# Mutations in a nanobody modelled against 3-isopropylmalate dehydratase

The target was 3-isopropylmalate dehydratase from a Verrucomicrobiales bacterium.

Target sequence: MSRIFEGPVFVVRDNIDTDQIIPAQYLNLVPTIPEEYEKLGSYAMIGLPESLYPARYVAEGEMDSNYPIVVAGRNFGCGSSREHAPISLGSAGCKLVLAESFARIFFRNCVATGELYPCDLTERLCEVLKTGDEVRVDLDPGIVQVKATGAEYAIKPLGEVRPVIDAGGLFNFARESGMIAK

Starting nanobody, numbered sequentially along the chain: QVKLEESGGGSVQTGGSLRLTCAASGRTYGVYLIGWFRQAPGKEREFVSGIFRSGLIPGYADSVKGRFTISRDNAKNTVDLQMNSLKPEDTAIYYCAAIVLDDLGDELLVLVYWGQGTQVTVSS

Predicted structure:
């Protein structure tokens, strides 16, 4: 079954850490409370330095982002382990992050929460694309297409964890499969 | 590998309470979700409740919401399930499970470790 995502990208570079994604002052928000989940989304990426990223991921006064797709360089999600990091992005409307690489713990948190697809790129797209560029991502067979040029870039398959994210995370996966019990 | 030991099962009358404890030991690195499944006679094993490593994000099956509370103590590597307002329908073998996201190679693996189970019987 094909999973297709389209929209403008938000482009960041290397070493985007969990404080930049969701600053520690917001970790007291409880993601299982709907209003607080929405507030986490409104703060997604608010820790990015304005001097390097003058465009906001979530515009001031908004509860979600216009960017369903984030493009990043190396080591996205580095720093402390925080389920709040993928949760804030997902609540803001992020469907997937396309990165050269992910910090291991952030990737695991994406799988566990099911909030977004952490997609490894084979090329450095954060130097090819700019914020606002329109792309089409097809997770099967794993292609990013730039709409303006038609250029295509490969993404690596998610492998055996794909069904967990498709289910919406480990809780939903456990409920739906019953097959964890086999 | 992860070893799980359940305790706290037993028999109780309708409306009663029980507290189950799951103690995890061994190589607990990478354990992301630990929780409880149950299997009633003649039925398939079903999810009851689970909690993420942080202890901040619990999950519950609809049939137990409001009656069961899960909590996690990372210092002791234990997960407790407080079961209140028990019904005969809650009668089952309760299994602790640990779900591990393991990255030992080029791909992330989902591994599940099970305890031996503990019987909960709720009588009318």
């Amino acid at each position: 079954m094909s999973r297709i995502f389209e929209g403008p990208v938000f482009v960041v570079r290397d070493n985007i850490d969990t404080d930049q994604i969701i600053p520690a002052q917001y970790l007291n928000l409880v993601p299982t409370i709907p209003e607080e989940y929405e507030k986490l989304g409104s703060y997604a990426m608010i820790g990015l330095p304005e001097s390097l990223y003058p465009a906001r991921y979530v515009a001031e006064g908004e509860m979600d982002s216009n960017y369903p797709i984030v493009v990043a360089g190396r080591n996205f999600g580095c720093g402390s382990s925080r389920e709040h990091a993928p949760i804030s992005l997902g609540s803001a409307g992020c469907k997937l992050v396309l990165a050269e690489s992910f910090a291991r713990i952030f990737f695991r948190n994406c799988v566990a929460t099911g909030e977004l697809y952490p997609c490894d790129l084979t090329e450095r797209l954060c130097e090819v694309l700019k914020t606002g560029d329109e792309v089409r991502v097809d997770l099967d067979p794993g292609i990013v297409q730039v709409k303006a040029t038609g250029a295509e870039y490969a993404i690596k398959p998610l492998g055996e964890v794909r069904p967990v994210i498709d289910a919406g995370g480990l809780f939903n996966f456990a409920r739906e499969s019953g097959m964890i019990a086999k | 590998q992860v070893k799980l030991e359940e305790s706290g099962g037993g028999s109780v009358q309708t409306g009663g309470s029980l507290r189950l404890t799951c103690a995890a030991s061994g190589r607990t690195y990478g354990v992301y979700l630990i929780g409880w499944f149950r299997q009633a006679p003649g039925k398939e094993r079903e999810f009851v409740s689970g909690i993420f490593r942080s202890g901040l994000i619990p999950g519950y099956a609809d049939s137990v919401k409001g009656r069961f509370t899960i909590s996690r103590d990372n210092a002791k590597n234990t997960v407790d399930l407080q079961m209140n307002s028990l019904k005969p329908e809650d009668t089952a073998i309760y299994y602790c499970a640990a779900i591990v996201l393991d990255d030992l190679g080029d791909e992330l693996l989902v591994l599940v470790y099970w305890g031996q189970g503990t019987q909960v019987t709720v009588s009318s």

All structures and changes in binding described here were predicted by computation, not measured.

## Step 1: V110L

V110L, in CDR3, greatly increased predicted affinity. The valine had grazed target V161 and V164, and the longer leucine also reached L170 and F173, though still only lightly. Elsewhere, binder Y32 gained packing against target N109 and binder F37 against target G178 and M179, while binder F47 lost target F171. Leucine probably filled this hydrophobic patch better and may have helped the wider interface settle. This design became the parent.

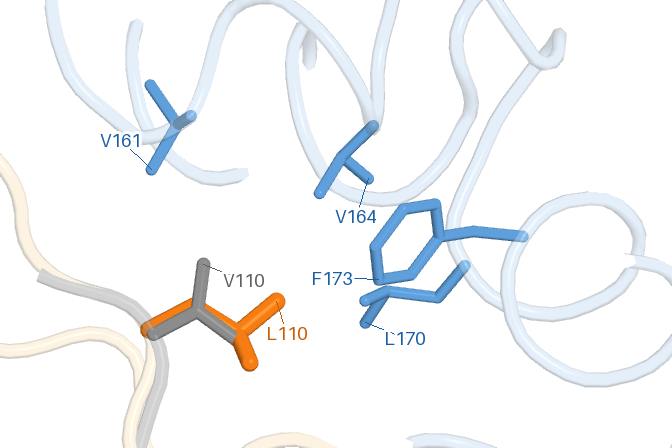
V110L beside target V161, V164, L170 and F173, with the old side chain in gray, the new one in orange and target residues in blue. The close-ups each come from a single predicted structure, whose polar contacts are dashed; the discussion ignores those that don't recur across predictions.

## Step 2: S54A + D102Y

With S54A in CDR2 and D102Y in CDR3, the modelled interaction became much weaker. Binder S54 had formed a hydrogen bond with target E83, which alanine, lacking a hydroxyl, could not maintain. Binder position 102 made no consistent contact as either residue. The lost bond plausibly contributed, but this step could not separate the mutations, and both were discarded.

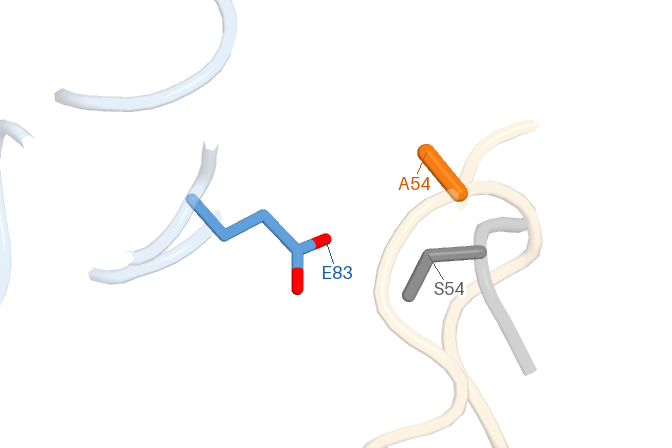
S54A beside target E83.

## Step 3: F52V

The CDR2 mutation F52V ranked far lower than the parent and was dropped. The phenylalanine ring had rested against target E83, A112, L170 and F171, whereas valine retained only F171. Although still hydrophobic, the short, branched side chain was apparently unable to span the same surface.

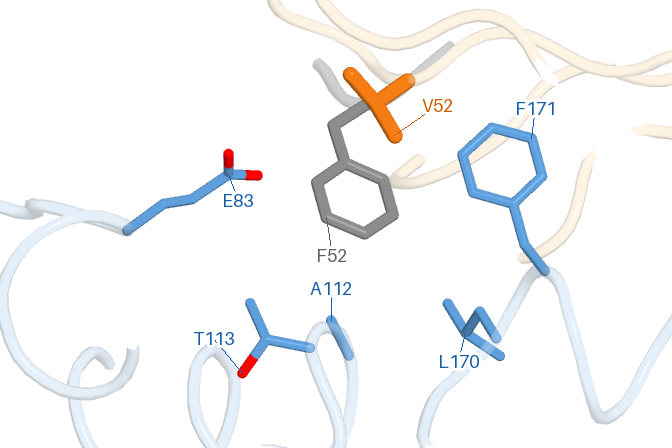
F52V with target E83, A112, T113, L170 and F171.

## Step 4: I57L + G59L

Predicted affinity fell sharply with I57L + G59L, both in CDR2. In the parent, binder I57 lay against target E83 and F171, and binder G59 just brushed F171. The mutant could not be placed reliably on the target, so its contacts offered no explanation. The parent was kept.

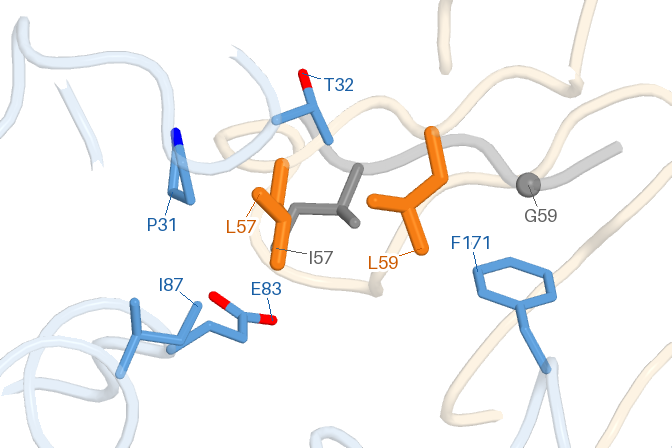
I57L + G59L with target P31, T32, E83, I87 and F171.

## Step 5: L101N + V112T

The CDR3 pair L101N + V112T was expected to reduce affinity greatly and was rejected. Binder L101 had packed against target R108 and V111, and binder V112 against target M179. Both replacements were more polar, which may have disfavored burial at these sites. The mutant's binding geometry was too uncertain to confirm this.

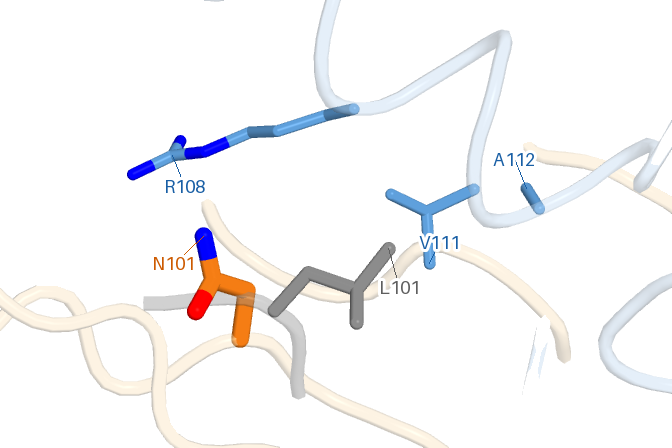
L101N with target R108, V111 and A112.

## Step 6: G59E

G59E, in CDR2, weakened the modelled interaction considerably and was not retained. Where glycine had scarcely met target F171, glutamate packed against it and formed a salt bridge with target R175. However, binder framework residue Y60 lost its backbone hydrogen bond to R175. Adding a side chain here may have disturbed the local backbone at a cost that the new charge pair could not repay.

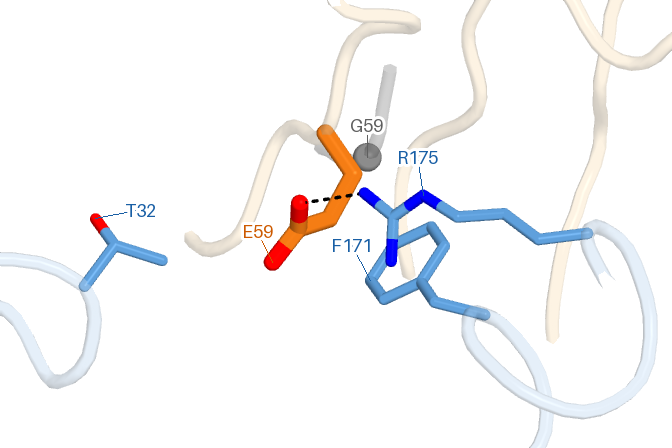
G59E with target T32, F171 and R175.

## Step 7: L101W + V112F

Combining L101W + V112F in CDR3 produced a design that ranked far lower, leaving the parent in place. The tryptophan kept leucine's target partners, R108 and V111, and the phenylalanine kept valine's, M179. Meanwhile, binder I57 lost its packing against target F171, as did binder L109 against target E160. The larger rings thus found no new partners, and one or both may have displaced other parts of the interface.

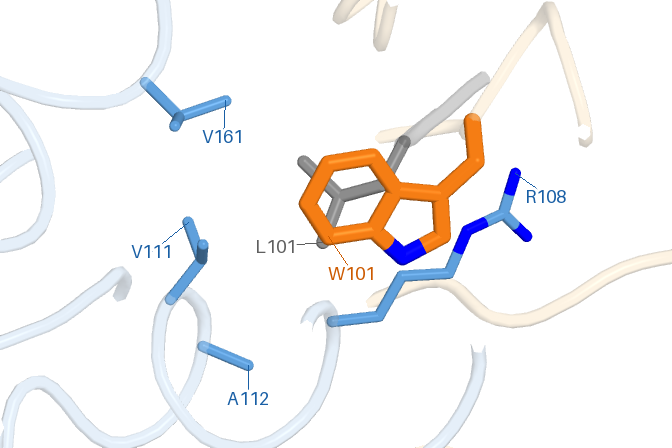
L101W with target R108, V111, A112 and V161.

## Step 8: L56Y + V112F

A large decrease in predicted affinity followed L56Y + V112F. In CDR2, leucine had only skimmed target H84, whereas tyrosine packed against target P31, E83 and I87. In CDR3, the phenylalanine lost valine's contact with target M179. Target F171 also exchanged binder L33 and F52 for F47 and P58. Since V112F had now appeared in two unfavorable pairs, it was a reasonable suspect, although it was not isolated. Neither mutation was kept.

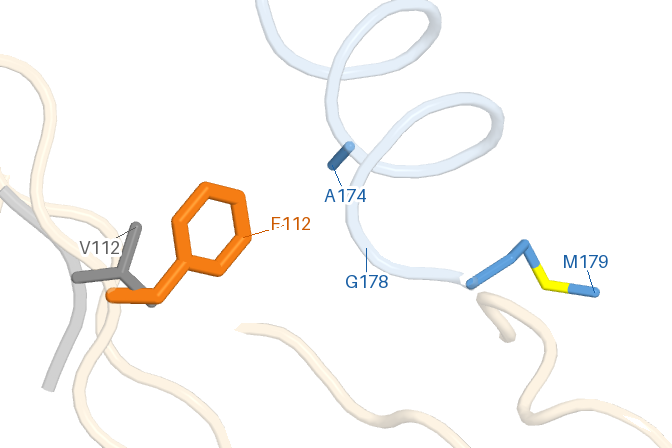
V112F with target A174, G178 and M179.

## Step 9: Y32G + L33N

In CDR1, Y32G + L33N was expected to reduce affinity and was set aside. Binder Y32 had packed against target R108, N109 and A112 and formed a hydrogen bond with N109; glycine preserved none of this. Asparagine at binder position 33 kept leucine's contact with target L170 but lost F171. Either the missing ring or the polar amide beside a hydrophobic surface could have accounted for the decline.

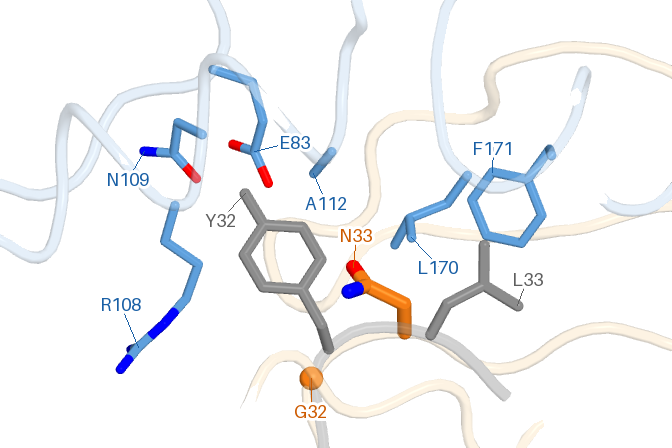
Y32G + L33N with target E83, R108, N109, A112, L170 and F171.

## Step 10: Y32R

Y32R also ranked lower, so the parent stood. Arginine made only glancing contacts with target S81, N109, A112 and L170, replacing neither the tyrosine's packing nor its hydrogen bond. A long, flexible side chain seemed a poor substitute for the flat ring, and a positive charge near target R108 may have added to the cost.

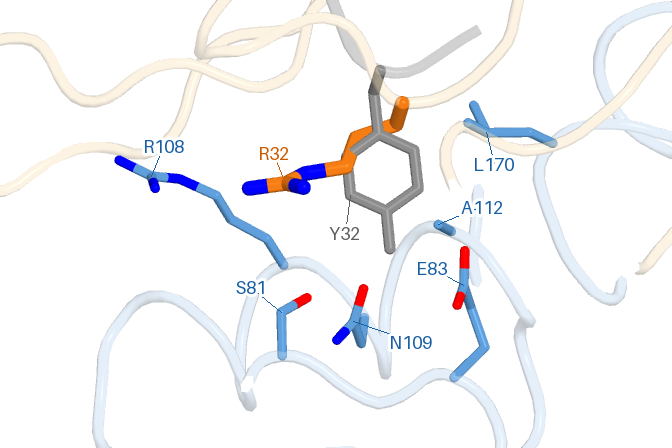
Y32R with target S81, E83, R108, N109, A112 and L170.

## Step 11: G59T

Predicted affinity dropped steeply with G59T, which was discarded. The threonine lightly touched target T32 instead of F171, and the surrounding contacts rearranged. Binder F37 and F47 both lost target A174, while gaining I180 and F171, respectively. Taken with G59E, this suggested that the position needed glycine's small size or backbone freedom.

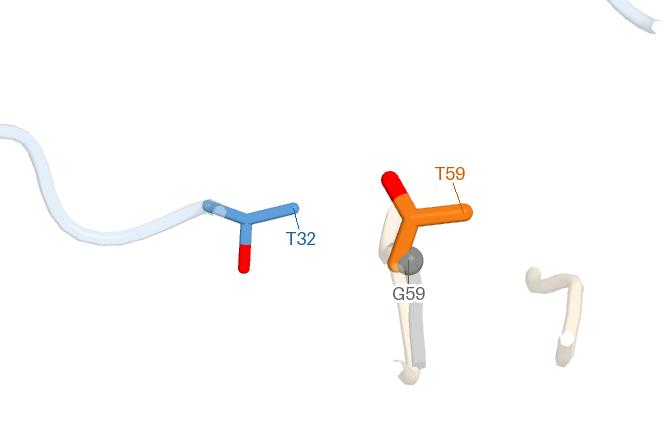
G59T beside target T32, with the old binder superimposed on the new pose.

## Step 12: P58T + L111F

P58T in CDR2 + L111F in CDR3 was expected to enhance affinity, and this design became the parent. Threonine kept proline's slight contact with target F171 and added another with T32, while binder position 111 had no persistent partner before or after. Binder D106 gained a backbone hydrogen bond to target K156, and binder D103 lost packing against target R104. These contacts did not clearly explain the gain. An effect on loop shape was possible, but neither mutation could be credited individually.

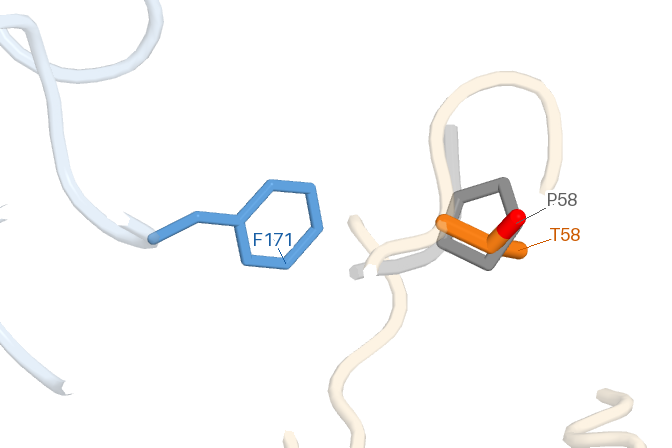
P58T beside target F171.

## Step 13: S54A

Introduced alone into the new parent, S54A weakened the modelled interaction and was rejected. The serine's hydrogen bond to target E83 disappeared, and alanine made no stable contact in its place. With the other contacts unchanged, this supported a useful role for the hydroxyl as a donor to the target's carboxylate.

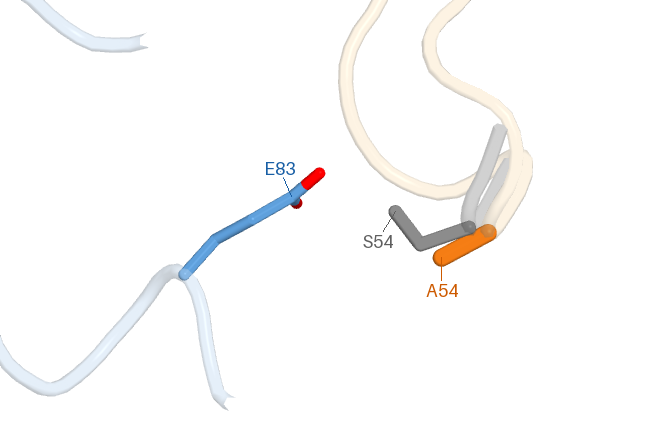
S54A alone, beside target E83.

## Step 14: Y32F + I51P

The pair Y32F + I51P ranked far below the parent and was dropped. In CDR1, phenylalanine preserved the tyrosine's packing against target R108 and A112 and added L170. In CDR2, proline lost isoleucine's faint contact with target F171. Binder L33 and V112 also lost target L170 and M179, respectively. Proline restricts the backbone and may have distorted the start of CDR2, although an effect of Y32F could not be excluded.

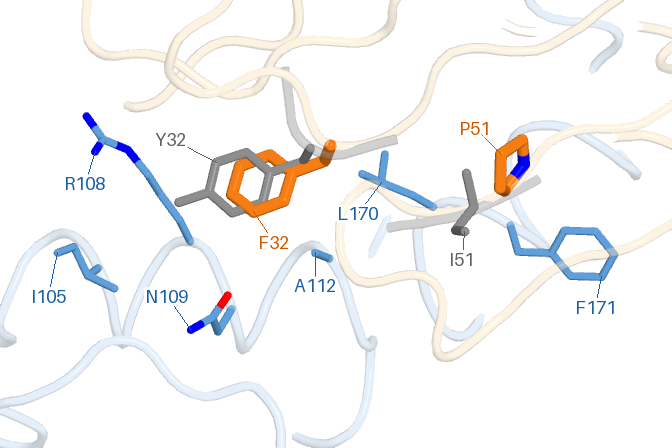
Y32F + I51P with target I105, R108, N109, A112, L170 and F171.

## Step 15: L56K

L56K left predicted affinity essentially unchanged, and the parent was retained. Leucine had grazed target E83 and H84, and lysine grazed target L27 and H84 without forming a salt bridge to E83. This CDR2 position probably lay at the edge of the interface, where a charge could remain solvated.

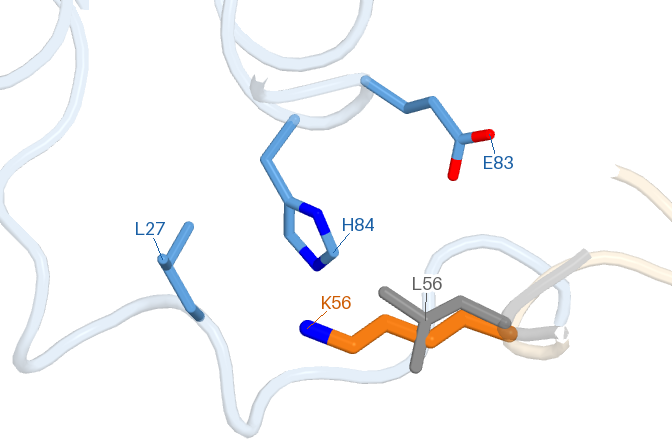
L56K with target L27, E83 and H84.

## Step 16: Y32F + F52I

The modelled interaction was much weaker with Y32F + F52I, and neither mutation was carried forward. Binder position 32 still packed against target R108 and A112, but isoleucine at position 52 lost target E83 and A112, keeping only F171. A salt bridge appeared between binder D102 and target R108, evidently without compensating. The resemblance to F52V pointed to the missing ring at position 52, though Y32F may have contributed.

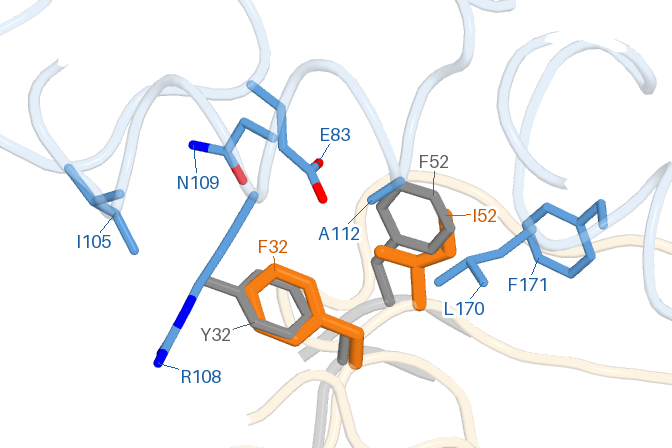
Y32F + F52I with target E83, I105, R108, N109, A112, L170 and F171.

## Step 17: L33M

Predicted affinity increased with the CDR1 mutation L33M, which was adopted into the parent. Methionine packed against the same target residues as leucine, L170 and F171. Elsewhere, binder I57 gained target P31 and binder L101 lost target V111. The unbranched, flexible side chain may have fitted the hydrophobic surface more closely, but the contacts alone did not establish this.

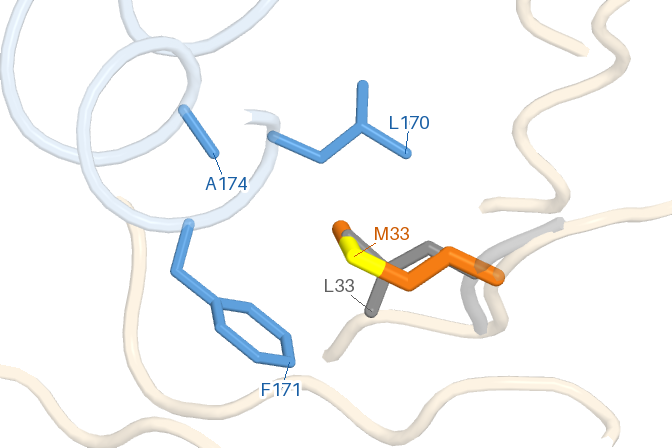
L33M with target L170, F171 and A174.

## Step 18: S54V

S54V was expected to reduce affinity and was not kept. Valine only brushed target E83, with which serine had formed a hydrogen bond, and binder I57 lost target P31. Binder L101 gained packing against target V111 and A112, apparently too little to compensate. As with alanine, a nonpolar group seemed unable to replace the hydroxyl.

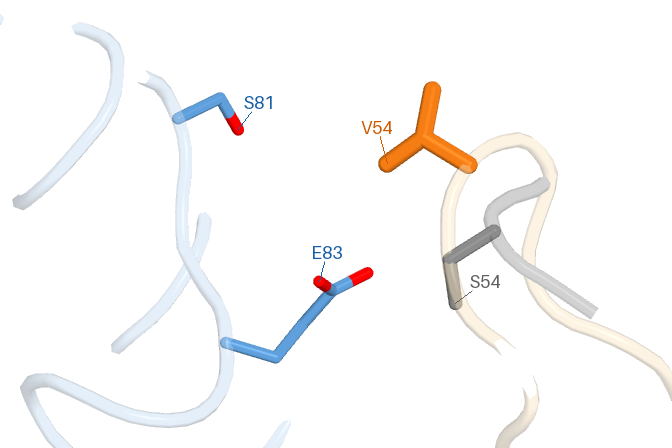
S54V with target S81 and E83.

## The final design

The best design, from step 17, carried L33M + P58T + V110L + L111F. It ranked far higher than the starting nanobody, and its interface was predicted with confidence.

Final sequence: QVKLEESGGGSVQTGGSLRLTCAASGRTYGVYMIGWFRQAPGKEREFVSGIFRSGLITGYADSVKGRFTISRDNAKNTVDLQMNSLKPEDTAIYYCAAIVLDDLGDELLLFVYWGQGTQVTVSS

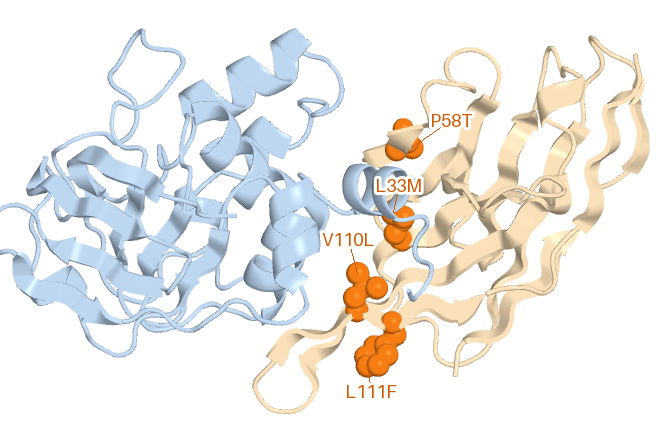
The final complex, with the target in pale blue, the binder in pale orange and side chains that differ from the start as orange spheres.

## What the predictions favored

The predictions favored close hydrophobic packing around target L170 and F171, with methionine at binder position 33 and an aromatic ring at 52, supported by I57 and I99. Leucine was preferred to valine at binder position 110, beside target V161, V164 and F173. Binder framework residues F37, F47 and W114 extended the interface across target A174, R175 and M179.

Around target R108, the favored design retained binder Y32 and the aliphatic L101 and L108, while binder V112 met target M179. Its polar contacts included hydrogen bonds from binder S54 to target E83 and from binder Y32 to target N109, together with salt bridges from binder D103 to target R104 and R108.

The predictions argued against adding a side chain at binder G59, shrinking F52, replacing Y32 with arginine or making position 54 nonpolar. Polar or bulky aromatic replacements at binder positions 101 and 112 were also disfavored, though only in combinations, whereas position 56 tolerated lysine. Overall, modest refinements that preserved the existing packing were favored, and a new salt bridge was no guarantee of higher predicted affinity.